# Fitting a minibinder to a MarR regulator

The surface this binder covers is largely helical, with nonpolar side chains lying among charged ones. It belongs to a MarR family winged helix-turn-helix transcriptional regulator from Micrococcales.

Target sequence: MNTTDLEALRFVIAHELAESPVTPLQLARHLEISGASTSKLLDRLTASGHLARAPHPHDGRSRIVVATEHAHAQVRERLRGMHERMLEIAHDVPPSARTAAICFLDAMAEQLETEAAPERLTPPAP

Starting 66-residue minibinder: SEEEEAEAGLSPAEKRRRRRARALMFLIFGKPMKLPPPNGPAPPSLQAPFEASLRIVAVLAENEAQ

The predicted pose of the binder on its target:
């Protein structure tokens, strides 16, 4: 499975979680590849059991692309690997530097909490 | 609110860890400050980054007295 295949899976899975149907045209535009290249990618990922095609729920002229459970599991494993490497980076932070990192996160958290309250207020101009 | 209910009964140290993890989640993973509050567990795309952020914060704060 190549880099373009992985990005296609990520795109489809993200849109499924947002309940936003993905058409082959939308996928082609996201990947910046031709319609012919998209059809070959979809055929390859369908044959490998990562994607399936289905009728669009609201537009009979188009078909949507959906991710199988196999694709979901594989993307979850890739995310787990990335998160474990980030955890290793945290372990490598010298103990003398960890207080500064935590102070930074505390300051950022305070700022974000301040911003979470003001939807009913006009934001200040920049 | 749902965040206040989720934090009911948590120690001050646990509340600090969750706030730090949310900040990290926003800065590094680009996730929204509010997790979706639906029935049951958070969607997998939100739960895994938040859990990773909690683990990272726990490592960075492990020598903290509280």
């Amino acid at each position: 499975m190549n880099t373009t295949d992985l990005e296609a899976l990520r795109f489809v899975i993200a849109h499924e979680l947002a309940e936003s149907p993905v058409t082959p045209l939308q996928l082609a535009r996201h990947l910046e590849i031709s319609g012919a290249s998209t059809s070959k990618l979809l055929d390859r990922l369908t044959a490998s059991g990562h994607l399936a095609r289905a009728p669009h729920p609201h537009d009979g002229r188009s078909r949507i692309v959906v991710a199988t459970e196999h694709a979901h599991a594989q993307v979850r494993e890739r995310l787990r690997g990335m998160h474990e490497r980030m955890l290793e980076i945290a372990h490598d932070v010298p103990p003398s530097a960890r207080t500064a990192a935590i102070c930074f996160l505390d300051a950022m958290a305070e700022q974000l909490e301040t911003e979470a309250a003001p939807e009913r207020l006009t934001p200040p101009a920049p | 609110s749902e965040e206040e209910e989720a934090e009911a009964g948590l120690s001050p140290a646990e509340k600090r860890r969750r706030r730090r993890a949310r900040a990290l989640m926003f800065l590094i993973f680009g996730k929204p400050m509010k997790l979706p509050p639906p029935n049951g567990p958070a969607p997998p795309s939100l739960q895994a980054p938040f859990e990773a952020s909690l683990r990272i914060v726990a490592v960075l704060a492990e020598n903290e007295a509280q």

Nothing here has been made or tested: structures and binding outcomes alike are computed. Each variant applies swaps to the current lead, the best design so far. In every contact described, the binder's residue does the touching and its partners belong to the target.

## 1. V59->G + L60->H + A61->V

Problem: In binder helix 3, V59 touches target A90, H91 and R98; L60 touches A90, V93 and I102; A61 touches I102. Do these swaps raise predicted affinity?

Solution: No, it falls sharply, and no reliable pose emerges. Glycine may loosen the helix, and histidine may be too polar for this patch.

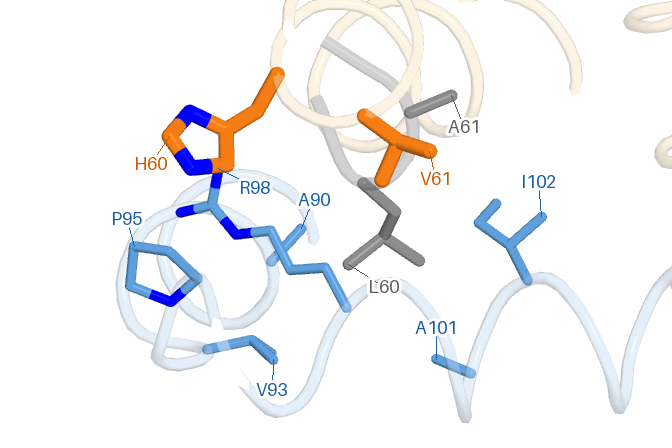
L60->H and A61->V overlaid on the earlier pose near target A90, V93 and I102, with old side chains gray, new ones orange and target residues blue. In every panel, a dashed line is a polar contact in that particular model; the text counts only contacts that most of the models share.

## 2. R55->K + A61->E

Problem: In helix 3, R55 salt-bridges target E84 and contacts L87, while A61 meets I102. Can we swap both without losing predicted binding?

Solution: Yes, binding is expected to hold. The pose shifts, both new residues make only glancing contact, and the E84 bridge disappears, suggesting it is dispensable.

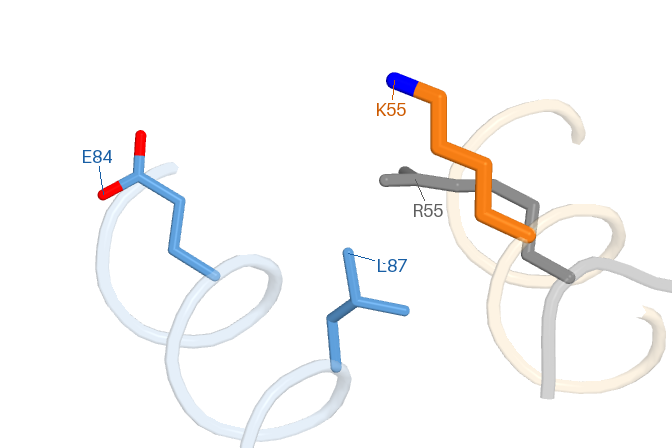
R55->K beside target E84 and L87.

## 3. A8->E + R55->K

Problem: Loop residue A8 has no steady partner, while R55 meets E84 and L87. Does this pair strengthen modelled binding?

Solution: No, it stays about level. The pose shifts, K55 grazes L87, and E8 remains free, probably too remote to matter.

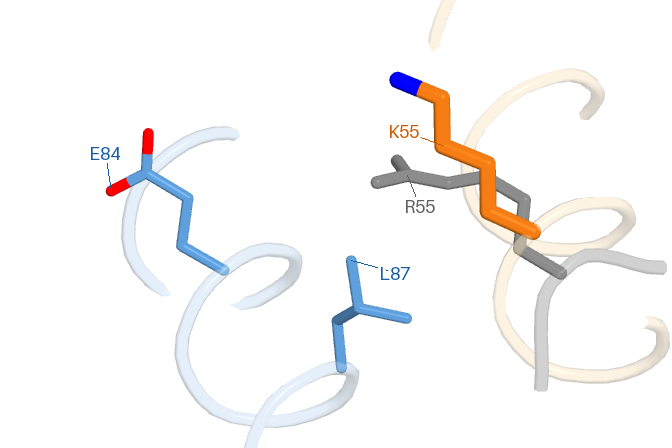
R55->K near target E84 and L87.

## 4. F26->Q

Problem: F26, in helix 2, rests against target L112. Does glutamine disrupt predicted association?

Solution: Yes, severely, leaving no dependable pose. A polar amide probably cannot replace the ring's hydrophobic packing.

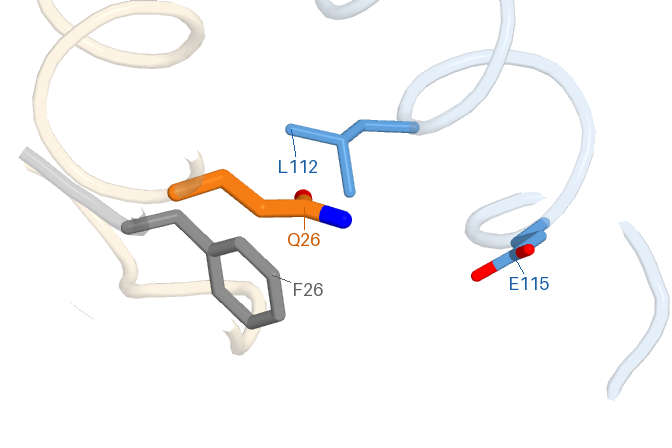
F26->Q overlaid on the earlier pose near target L112 and E115.

## 5. R20->E + P49->L

Problem: R20, in helix 2, contacts target I102 and L105 and salt-bridges D106. P49, in helix 3, brushes H83. Is an affinity gain predicted?

Solution: No, a large loss is, with no credible pose. Repulsion between binder E20 and target D106 is plausible, though neither swap is isolated.

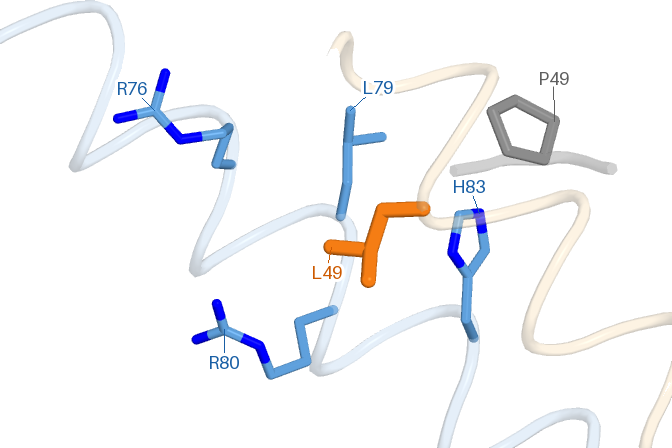
P49->L overlaid on the earlier pose near target R76, L79 and H83.

## 6. A48->R + V59->W

Problem: In helix 3, A48 grazes target H83, while V59 contacts A90 and H91 and makes a backbone hydrogen bond to R98. Is predicted binding safe with these swaps?

Solution: No, it drops. R48 reaches R80 and W59 hydrogen-bonds to A90's backbone, but the R98 bond goes and binder L24 leaves L105. The added bulk may explain the shifted pose.

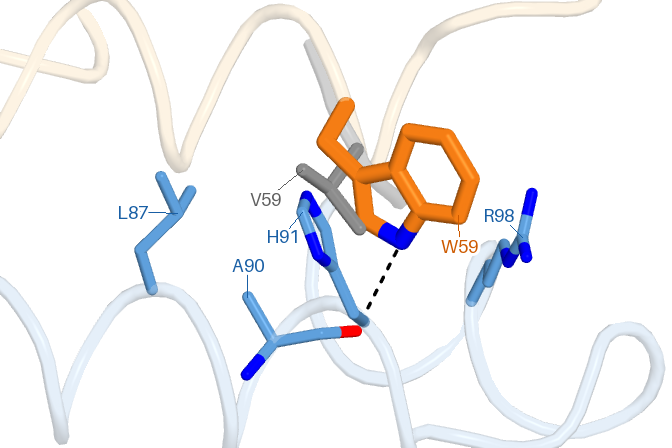
V59->W among target A90, H91 and R98.

## 7. F29->N + S45->A + R55->P

Problem: F29 (helix 2) and S45 (helix 3) lack steady partners, while R55 meets E84 and L87. Does this trio tighten computed binding?

Solution: No, it hardly changes. In a shifted pose, N29 hydrogen-bonds to target R10, A45 brushes A14 and P55 grazes L87. Gains may offset losses.

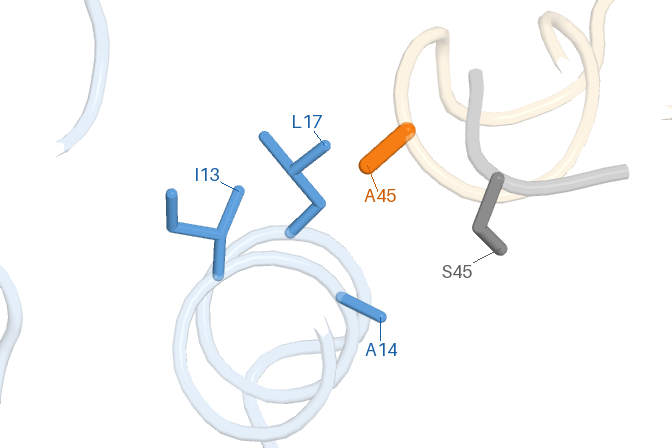
S45->A near target I13, A14 and L17.

## 8. L27->M + S45->D

Problem: L27, in helix 2, lies against target F104 and M108, while S45 has no steady contact. Do these swaps disturb modelled association?

Solution: No, they promote it, and this becomes the current lead. M27 keeps both partners, D45 meets L17, and binder I28 gains M86. The broader contact may help, but neither swap earns sole credit.

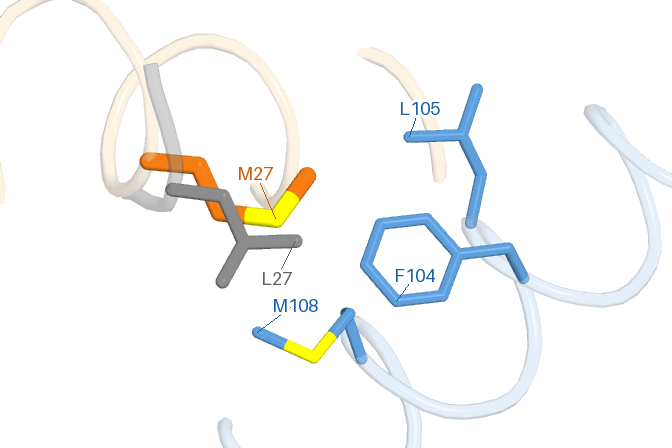
L27->M beside target F104, L105 and M108.

## 9. K31->V

Problem: K31, in the loop after helix 2, holds nothing steadily. Does valine raise computed affinity?

Solution: Yes, and the swap joins the current lead. V31 settles against target A14 and H15, while binder L24, F26 and F29 gain M86, M108 and R10 respectively. A compact nonpolar side chain probably anchors the loop better than flexible, charged lysine.

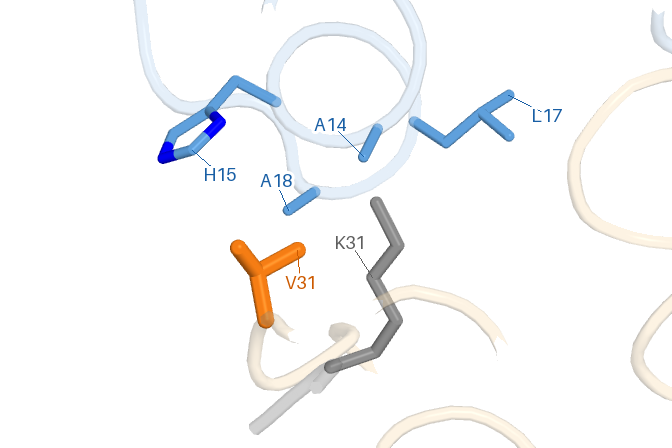
K31->V near target A14, H15 and A18.

## 10. F50->Y

Problem: F50, in helix 3, has no lasting target contact. Can it become tyrosine without costing predicted binding?

Solution: Yes, binding is expected to stay level. Y50 also lacks a partner, so its hydroxyl probably adds little.

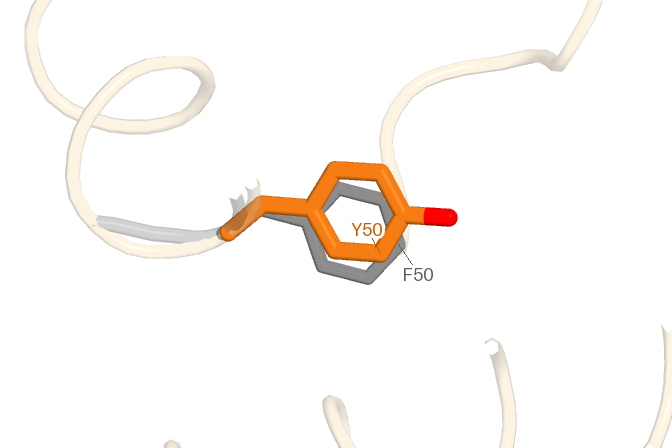
F50->Y, with no target residue close enough to draw.

## 11. F29->V + V31->I + A52->T

Problem: F29 now contacts target R10, A14, L17 and L79; V31 meets A14 and H15; A52, in helix 3, meets H83. Do these swaps strengthen predicted binding?

Solution: No, it weakens. I31 adds A18 and T52 retains H83, but V29 keeps only A14. Losing the ring's reach may be the cost.

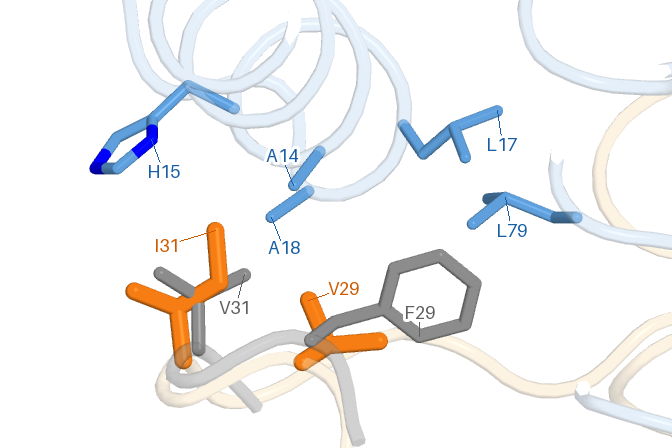
V31->I and F29->V near target A14, A18 and L79.

## 12. M27->L + D45->A + P49->L

Problem: M27 contacts target F104 and M108, D45 now salt-bridges R76, and P49 skims H83. Does this variant impair computed association?

Solution: Yes, it does. L27 keeps only F104, A45 grazes L17 and R76, and L49 brushes L17 and H83. Thinner packing and the lost polar link to R76 may both contribute.

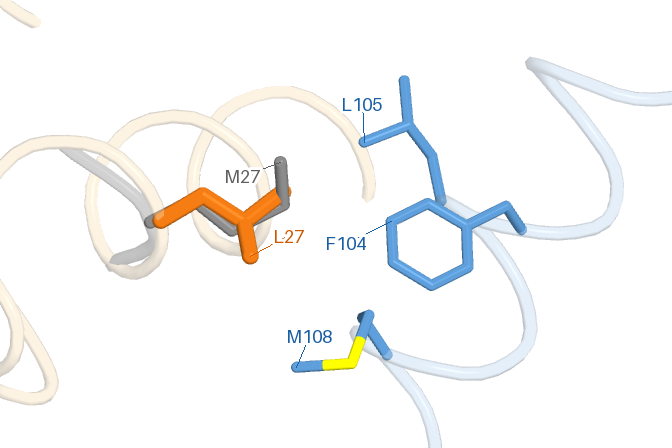
M27->L beside target F104, L105 and M108.

## 13. I28->A + L46->M

Problem: I28, in helix 2, leans on target M86, and L46, in helix 3, skims L17. Does modelled affinity rise with these swaps?

Solution: No, it falls steeply. A28 contacts M82 instead, M46 has no steady partner, and binder F29 and M33 lose L17. Alanine may leave a hydrophobic gap, though either swap could be responsible.

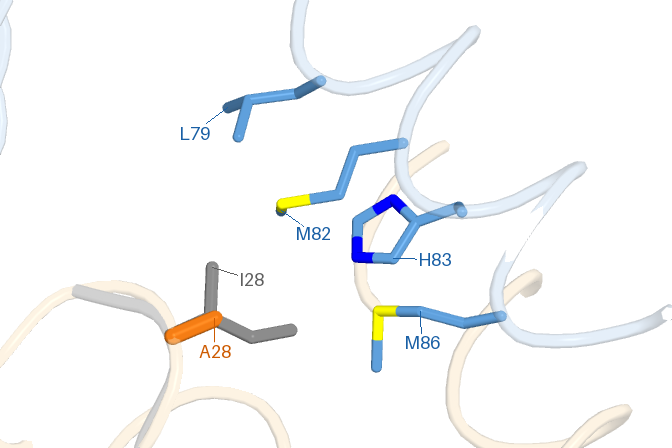
I28->A near target M82 and M86.

## 14. F26->L + V59->I + L60->Y

Problem: F26 covers target M108 and L112; V59 meets A90, H91 and R98; L60 nestles among A90, V93, A101 and I102. Does predicted binding survive these swaps?

Solution: No, it drops heavily, without a trustworthy pose. Tyrosine may crowd its pocket, and leucine may underfill the space F26 leaves.

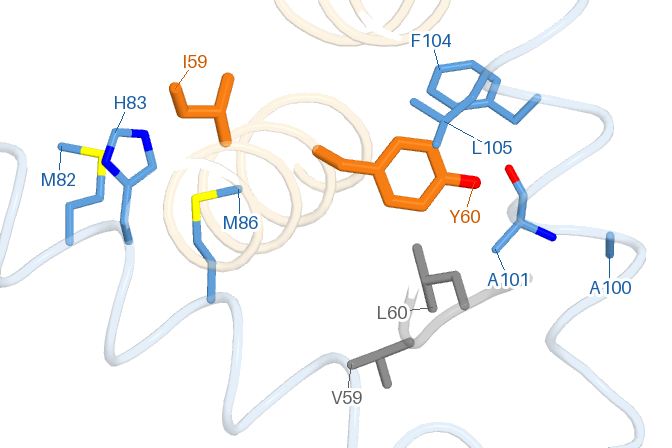
L60->Y and V59->I overlaid on the earlier pose, with target M86, A101, F104 and L105.

## 15. F29->H + D45->S + P49->Y

Problem: F29 contacts target R10, A14, L17 and L79, D45 pairs with R76, and P49 grazes H83. Does this combination strengthen modelled binding?

Solution: Yes, and it becomes the current lead. Y49 spreads across L17, R76, L79 and H83, S45 hydrogen-bonds to H72 and R76, and H29 makes only light contacts. Tyrosine's broad ring may more than replace F29's packing, although its effect is not isolated.

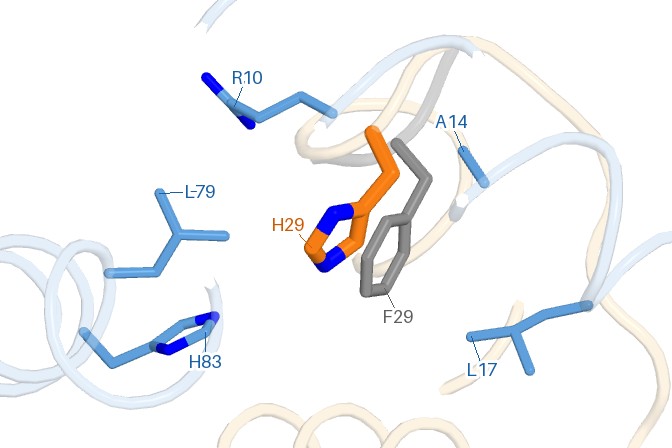
F29->H near target R10, A14, L79 and H83.

## 16. L46->A + V57->I + V59->Q

Problem: In helix 3, L46 now rests on target L17, V57 brushes I102 and L105, and V59 meets A90, H91 and R98. Do these swaps disrupt predicted association?

Solution: Yes, greatly, and no reliable pose remains to explain why. Lost nonpolar packing at binder positions 46 and 59 is one possibility.

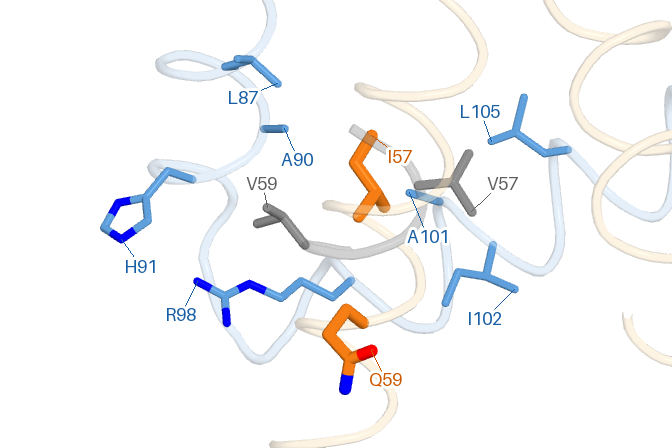
V57->I and V59->Q overlaid on the earlier pose near target A90, H91, I102 and L105.

## What this target wants

The best design is variant 15, predicted to bind far better than the start. It carries L27->M + F29->H + K31->V + P49->Y, with position 45 back to serine.

Final sequence: SEEEEAEAGLSPAEKRRRRRARALMFMIHGVPMKLPPPNGPAPPSLQAYFEASLRIVAVLAENEAQ

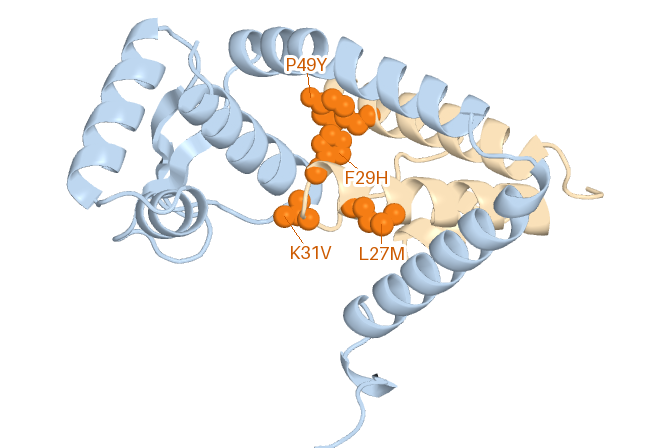
The final complex, with the target pale blue, the binder pale orange and side chains that differ from the start as orange spheres.

The predictions favor a hydrophobic core: an aromatic F26 against target M108 and L112, M27 against F104 and M108, I28 and I56 against M86, and aliphatic V59 and L60 around A90. They also favor covering the neighboring surface, with small, nonpolar V31 on A14 and H15, L46 on L17, and aromatic Y49 between L17 and H83.

Polar partners complete the fit: binder R20 pairs with target D106, R19 and R22 with E113, E62 with R98, and S45 with H72 and R76. Binder positions 8, 50 and 55 tolerate the swaps tried.

The clearest thing to avoid is a polar replacement for F26. The predictions also disfavor reversing binder R20's charge, shrinking I28, or replacing L46, V59 or L60, though those warnings rest on combined swaps.